# Substitutions in a minibinder against MsrA

The target was bacterial peptide methionine sulfoxide reductase MsrA.

Target sequence: MQTSTAYFASGCFWGTEYHFMKHAGVLSTAVGFMGGHKDFPTYPEVKTGTTGHLETVEVVYDPQVTSYEELVKLFFETHDFTQLDGQGPDIGSQYLSAIFYLSPQQQEVAKKYVDILTEKGYEVATSLRPAERFWMAEDYHQQYYEHKGTTPYCHIYRKIF

Starting binder sequence: QYSAEDLAAIARLKAMLLDIIERSPEARAEYDAVLAAEPGMPFDEARDEYKQIWGKYKHLSRR

Folding the sequences together gives this model.
């Protein structure tokens, strides 16, 4: 089976991961950090908002079951992509909205959906950035809401597309 | 122990909840329960509990 990988940041990675891990065709997820200058970052360090890292989810998926396009739609439909200073009550650069693309093809799809949202009248705060090294967070953070048996209220699904 | 950044984050969350709990006895009750339990919680769990209240009742907020 050939797999594909995508990276998304939409605020607290506990909530971001919850929706992706339940999406048909997603084979695995991991929460971690990307985009900053600190090597081997820890969650307490990233939480200061000074490392440049965003809380990010790695999504490994089966391209025969789902697609990068479907994941990009899910990304925008599960958070407030117009907020400039964080996500919901979580304020800080580590909670900013971003898509970290691995290829020109991923960049093109992400840009397509930003353009669609812009034409619908949204002020899209999501940045499109080249993917960098993904630093996996500690086990405690992985599948947090699944293990807790609760659901995220900050990442409420709403159909846009 | 809660760091200075952690204390600021939770204070901001509590400030966001003030107008919600003024408008909703249900939200007030949930907030008071978390506040009473907070001394025994790790920071991340306490923040999540306040955030769950915000998410559940944010439709009542003026911002």
């Amino acid at each position: 089976m050939q797999t594909s990988t995508a990276y998304f940041a939409s605020g607290c990675f506990w909530g971001t991961e919850y929706h992706f891990m339940k999406h048909a065709g997603v084979l695995s997820t991991a929460v971690g950090f990307m985009g900053g200058h600190k090597d081997f970052p820890t969650y307490p360090e990233v939480k200061t908002g000074t490392t440049g890292h965003l809380e990010t989810v790695e999504v490994v998926y089966d391209p025969q079951v789902t697609s990068y396009e479907e994941l990009v739609k899910l990304f925008f439909e599960t958070h407030d992509f117009t907020q400039l200073d964080g996500q919901g009550p979580d304020i800080g650069s580590q909670y900013l909205s971003a898509i970290f693309y691995l290829s020109p093809q991923q960049q093109e799809v992400a840009k397509k959906y930003v353009d669609i949202l812009t034409e619908k009248g949204y002020e899209v705060a999501t940045s499109l950035r080249p993917a960098e090294r993904f630093w996996m967070a500690e086990d405690y953070h992985q599948q947090y809401y699944e293990h807790k048996g609760t659901t995220p209220y900050c990442h409420i699904y709403r159909k846009i597309f | 122990q809660y760091s200075a950044e952690d204390l600021a984050a939770i204070a901001r969350l509590k400030a966001m909840l003030l107008d919600i709990i003024e408008r909703s006895p249900e939200a007030r009750a949930e907030y008071d329960a978390v506040l009473a339990a907070e001394p025994g919680m790790p920071f991340d769990e306490a923040r999540d509990e306040y955030k769950q209240i915000w998410g559940k009742y944010k439709h009542l907020s003026r911002r």

All structures and effects on binding were computed rather than measured.

## Trial 1: D44I and W54N

Together, D44I and W54N in helix 3 were predicted to be very harmful. Binder Asp44 had paired with target Lys47 and touched Trp14 and Tyr43, while binder Trp54 had covered target Gly88, Pro89 and Cys154. The variant could not be placed reliably, perhaps for want of the charge, the broad ring or both.

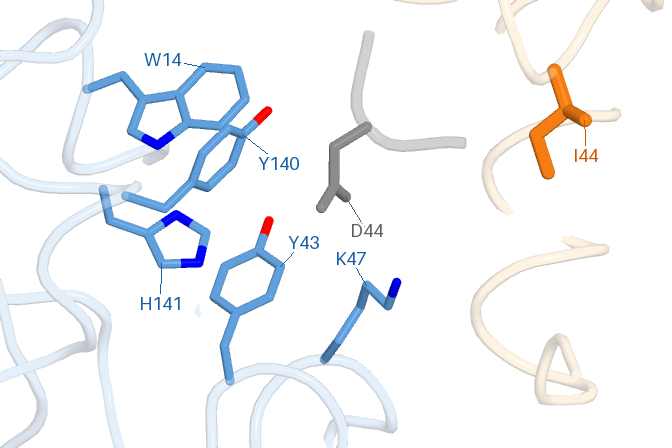
D44I overlaid on the parent pose, with the old side chain gray, the new one orange, and target residues including Trp14, Tyr43 and Lys47 blue. Throughout, dashed lines are the polar contacts of just the one model drawn; the description keeps to bonds found in a majority of the models.

## Trial 2: K51Y, Q52E and G55E

With K51Y, Q52E and G55E in helix 3, predicted binding was greatly reduced. Binder Lys51 had formed a salt bridge with target Asp90, and binder Gln52 and Gly55 had bordered target Tyr153. No dependable pose emerged, so charge changes and crowding were both possible causes.

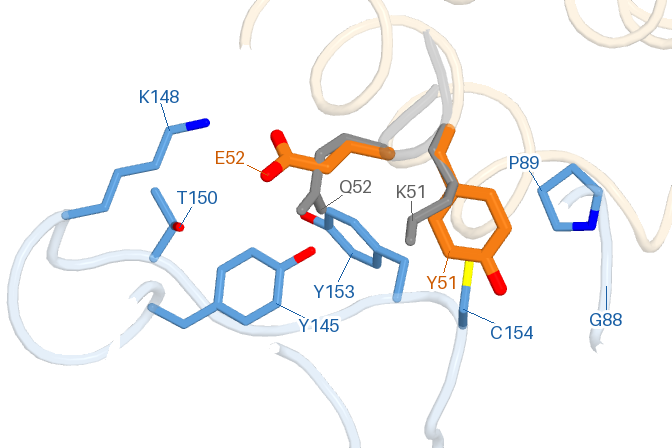
K51Y and Q52E overlaid on the parent pose near target Pro89, Tyr153 and Cys154.

## Trial 3: E5V

E5V in helix 1 outperformed the starting sequence in silico. Binder Glu5 had grazed target Thr48, whereas valine grazed target Lys47, against which binder Phe43 stopped packing. These faint contacts did not explain the gain. The variant became the parent sequence.

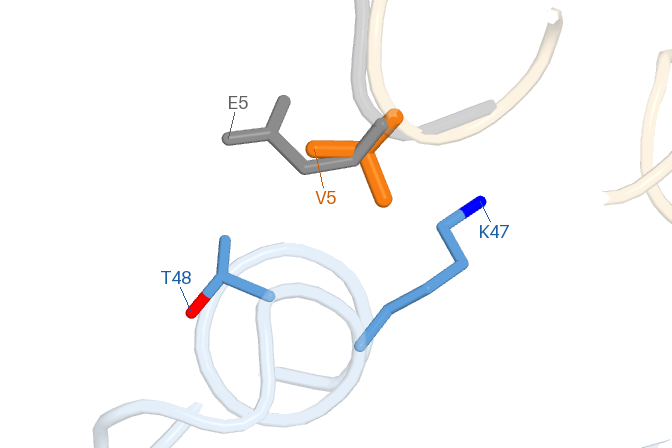
E5V beside target Lys47 and Thr48.

## Trial 4: A15S, M16W and F43P

The predicted effect of A15S, M16W and F43P was strongly positive. In binder helix 1, Met16 had touched target Pro89, and tryptophan covered Gly88 too, plausibly because a flat ring suits a glycine-proline loop. Binder Ser15 and Pro43, the latter in helix 3, made no lasting target contact but may have contributed indirectly. All three were carried forward.

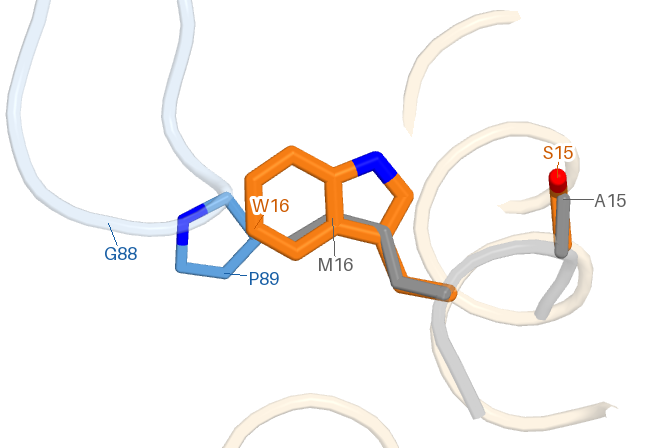
M16W and A15S with target Gly88 and Pro89.

## Trial 5: V5D, D6W and R47N

Combining V5D, D6W and R47N sharply reduced predicted binding. In the parent sequence, Val5 had rested on target Lys47 and Thr48, while binder Asp6 and Arg47 had paired with target Lys47 and Asp90, respectively. The new pose was uncertain, but removing complementary charges was a likely cost.

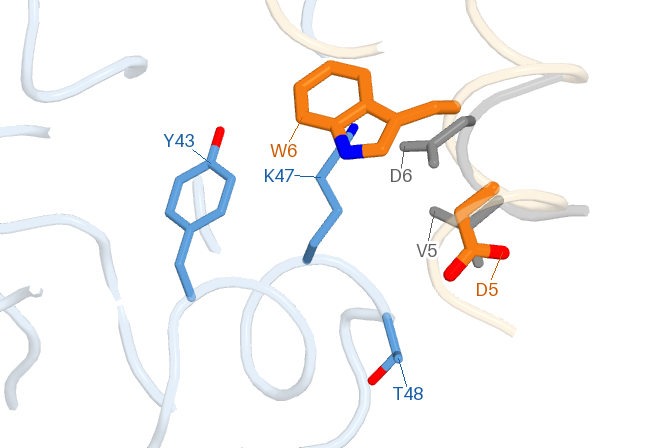
D6W and V5D near target Tyr43, Lys47 and Thr48.

## Trial 6: W16F and K51T

The W16F and K51T variant underperformed in silico. The binder's smaller Phe16 ring kept target Pro89 but lost Gly88. Binder Thr51, short and neutral, only brushed target Pro89 and Asp90, giving up lysine's salt bridge and its reach to Cys154. Either substitution could have been responsible.

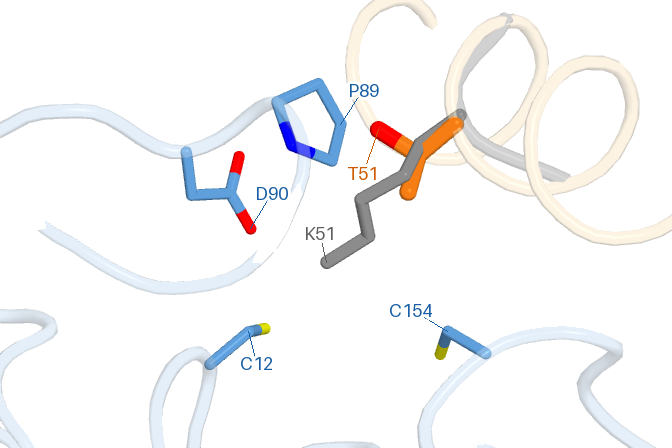
K51T with target Cys12, Pro89, Asp90 and Cys154.

## Trial 7: V5L, D6R and Q52G

V5L, D6R and Q52G had a large negative predicted effect and left no trustworthy pose. Binder Gln52 had touched target Pro152 and hydrogen-bonded to Tyr145 and the Tyr153 backbone. Glycine lacks a side chain for this and tends to weaken helices. The binder's larger Leu5 and positive Arg6 may also have been poor neighbors for target Lys47.

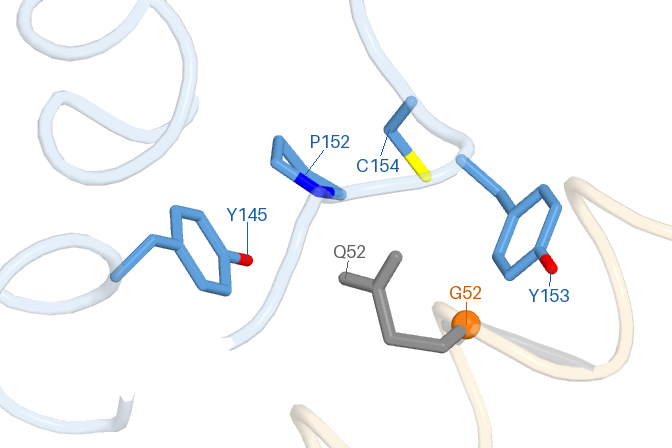
Q52G overlaid on the parent pose near target Tyr145, Pro152 and Tyr153.

## Trial 8: E45G

On its own, E45G was predicted to be very harmful. Binder Glu45 had lain against target Tyr140 and hydrogen-bonded to it. The variant had no reliable placement, which could reflect the missing side chain or a more flexible helix 3.

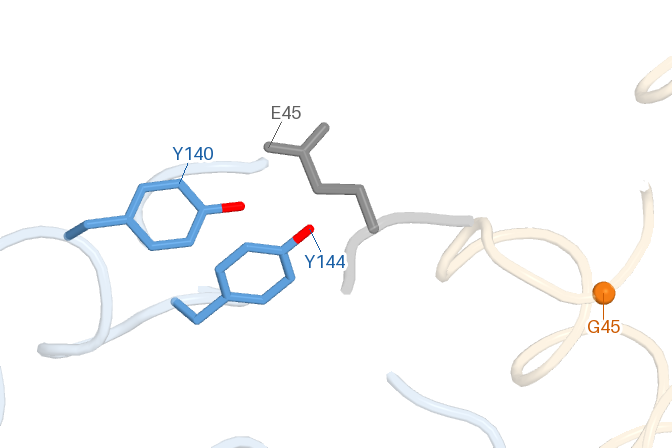
E45G overlaid on the parent pose beside target Tyr140 and Tyr144.

## Trial 9: D48V

Predicted binding was greatly reduced by D48V in helix 3. Valine preserved packing against target Trp14 and Tyr145, but lost aspartate's hydrogen bond to Tyr145 and salt bridge with Lys148. Binder Asp44 also let go of target Tyr43 and Lys47. Nonpolar contact alone appeared insufficient here.

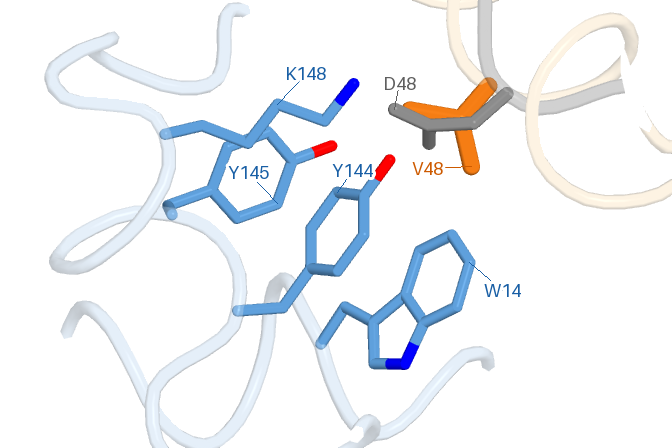
D48V among target Trp14, Tyr145 and Lys148.

## Trial 10: R47L

R47L in helix 3 underperformed by a wide margin in silico. Binder Arg47 had reached target Asp90 to form a salt bridge, whereas leucine found no steady partner, and packing shifted elsewhere. This suggested a need for a long, positive side chain.

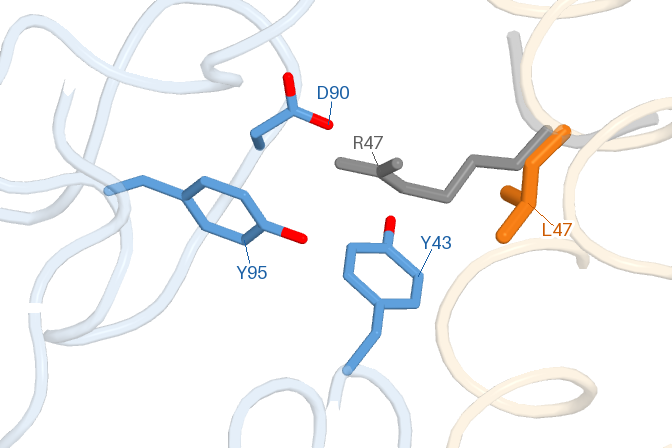
R47L near target Tyr43, Asp90 and Tyr95.

## Trial 11: D44N and E45L

For D44N with E45L, the predicted effect was strongly negative, and the pose was unresolved. Binder Asn44 lacked the charge that had paired with target Lys47, and binder Leu45 lacked the group that had hydrogen-bonded to target Tyr140. Either loss might have mattered.

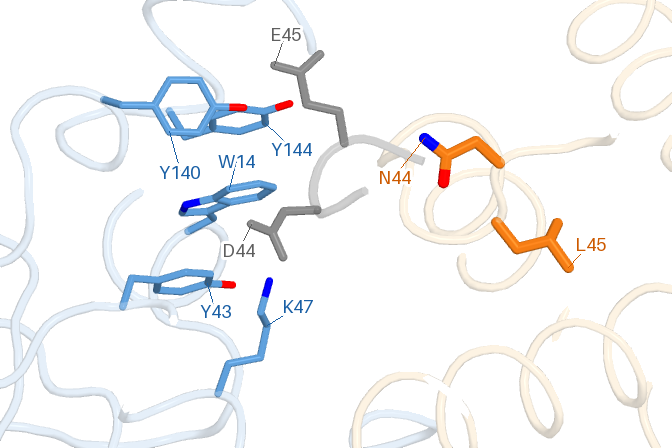
D44N and E45L overlaid on the parent pose near target Tyr43, Lys47 and Tyr140.

## Trial 12: L13I, R47K and D48S

L13I, R47K and D48S were predicted to be harmful, although much of the interface survived. Binder Ile13 still touched target Pro89, and binder Lys47 paired with target Asp90 while hydrogen-bonding to Tyr95. Binder Ser48 kept the hydrogen bond to target Tyr145 but lost packing there and the Lys148 salt bridge. Binder Gln52 also lost its bond to that tyrosine, so a looser fit around it was one possible cause.

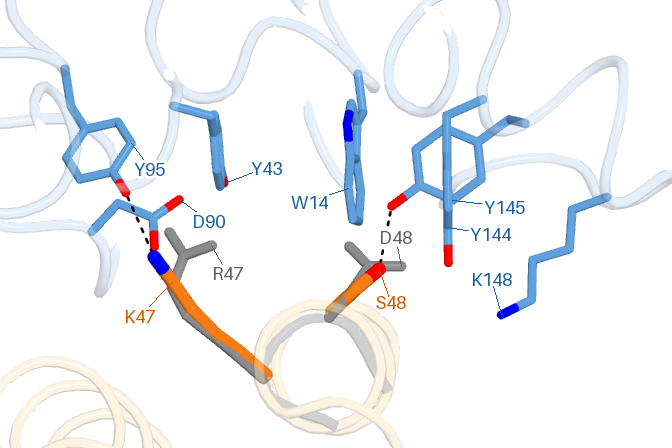
D48S and R47K with target Trp14, Asp90, Tyr95 and Tyr145.

## Trial 13: E49Q

E49Q in helix 3 left predicted binding essentially unchanged. Binder positions 48 and 49 lost their salt bridges to target Lys148, but binder Glu45 took up that pairing in place of its hydrogen bond to target Tyr140, which may have compensated. The parent sequence was retained.

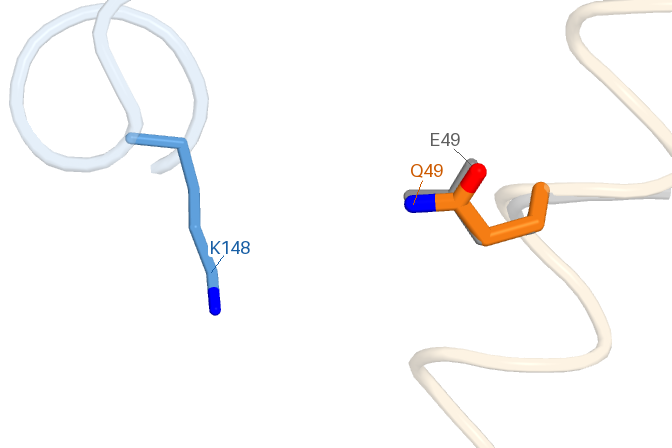
E49Q beside target Lys148.

## Trial 14: D44M and D48I

The pair D44M and D48I severely underperformed in silico and gave no credible pose. The binder's aspartates had engaged target Lys47, Tyr145 and Lys148 through charge or hydrogen bonding, which nonpolar side chains presumably could not replace.

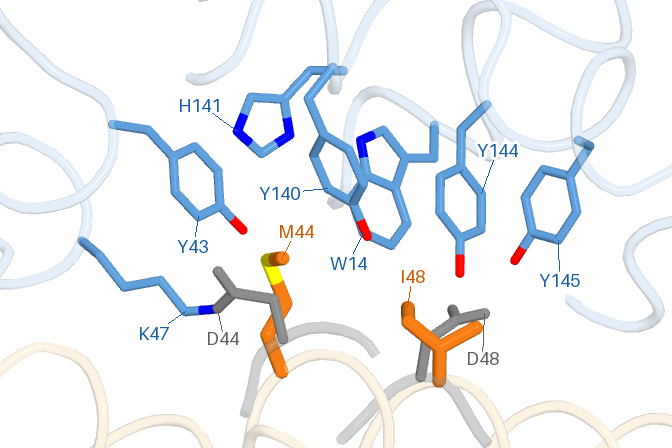
D44M and D48I near target Trp14, Lys47 and Tyr145.

## Trial 15: K56L

K56L in helix 3 was predicted to be very harmful. Binder Lys56 had leaned against target Tyr153, and the variant could not be positioned with confidence. Lysine's length or charge may suit that ring, but the contact alone did not explain so large an effect.

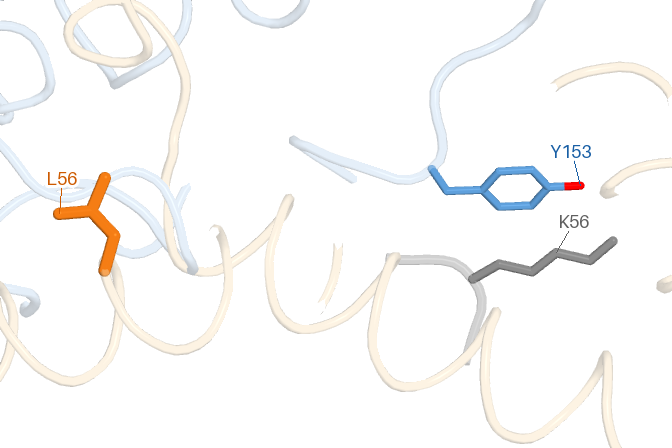
K56L overlaid on the parent pose beside target Tyr153.

## Trial 16: R12N and L13V

With R12N and L13V in helix 1, predicted binding was improved. Binder Arg12 had rested against target Ile91, whereas asparagine hydrogen-bonded to the Pro89 backbone. Binder Val13 kept leucine's contact with that proline. The shorter pair may have fitted the loop better, even though binder Asp48 lost its salt bridge to target Lys148. Both substitutions entered the parent sequence.

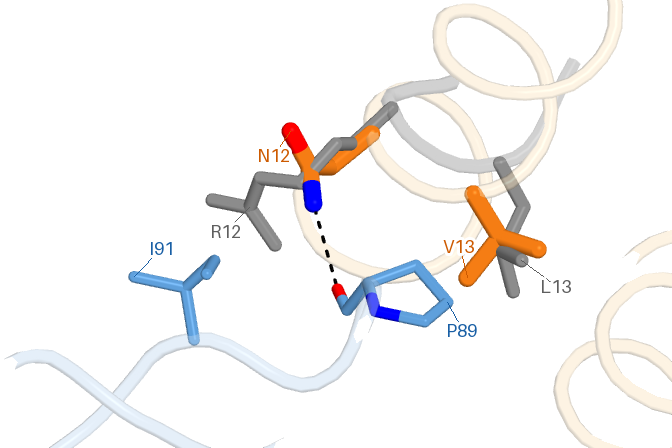
R12N and L13V with target Pro89 and Ile91.

## Trial 17: E45V, W54R and G55Y

E45V, W54R and G55Y produced a strongly negative predicted effect. They removed the binder's hydrogen-bonding partner for target Tyr140 and its ring over Gly88, Pro89 and Cys154, and added bulk near target Tyr153. Without a reliable pose, the cause remained open.

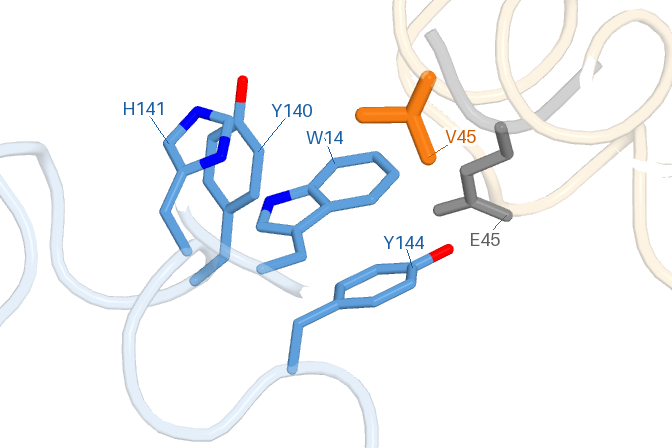
E45V near target Trp14, Tyr140 and Tyr144.

## Trial 18: V13A and K51Q

V13A with K51Q greatly reduced predicted binding. Binder Ala13 no longer reached target Pro89. Binder Gln51 replaced the salt bridge to target Asp90 with a hydrogen bond and touched Tyr153 instead of Cys154. New contacts elsewhere apparently did not make up for these changes.

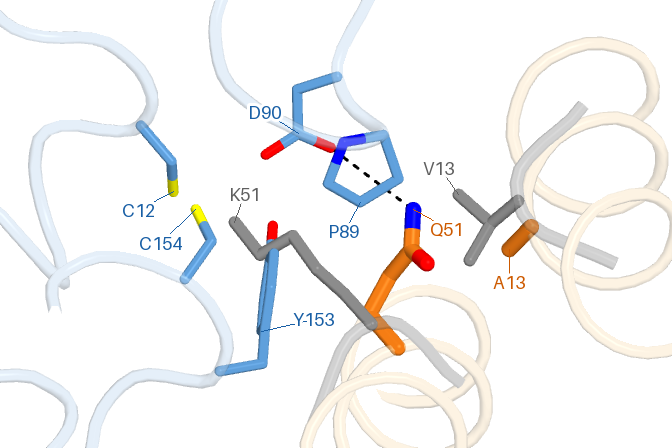
K51Q and V13A with target Pro89, Asp90, Tyr153 and Cys154.

## The final design and what the predictions favored

The top-ranked variant came from trial 16 and carried E5V, R12N, L13V, A15S, M16W and F43P. It far outperformed the start in silico, with a confidently modelled interface.

Final binder sequence: QYSAVDLAAIANVKSWLLDIIERSPEARAEYDAVLAAEPGMPPDEARDEYKQIWGKYKHLSRR

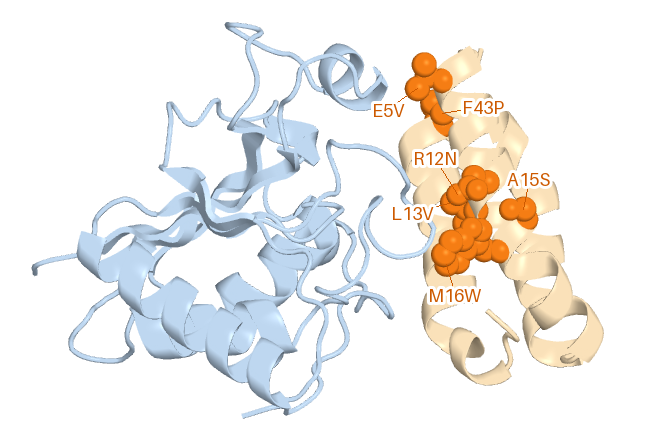
The final complex, with the target pale blue, the binder pale orange and side chains that differ from the start as orange spheres.

The predictions favored covering the target's Gly88-Pro89 loop with broad rings at binder positions 16 and 54, a compact branched side chain at 13 and a hydrogen-bond donor at 12. Around target Lys47, they favored binder Val5 and the acids Asp6 and Asp44. Most of these preferences came from combined substitutions, so individual roles remained inferences.

Along binder helix 3, the predictions favored long, positive Arg47 and Lys51 facing target Asp90. They also favored partners for the target's tyrosines: hydrogen-bonding Glu45 for Tyr140, Asp48 and Gln52 for Tyr145, and the long Lys56 against Tyr153. Binder position 49 tolerated a neutral amide. The changes to avoid, by these predictions, were replacing the key polar residues with nonpolar ones or glycine, and shortening side chains until they no longer reached the target's loop.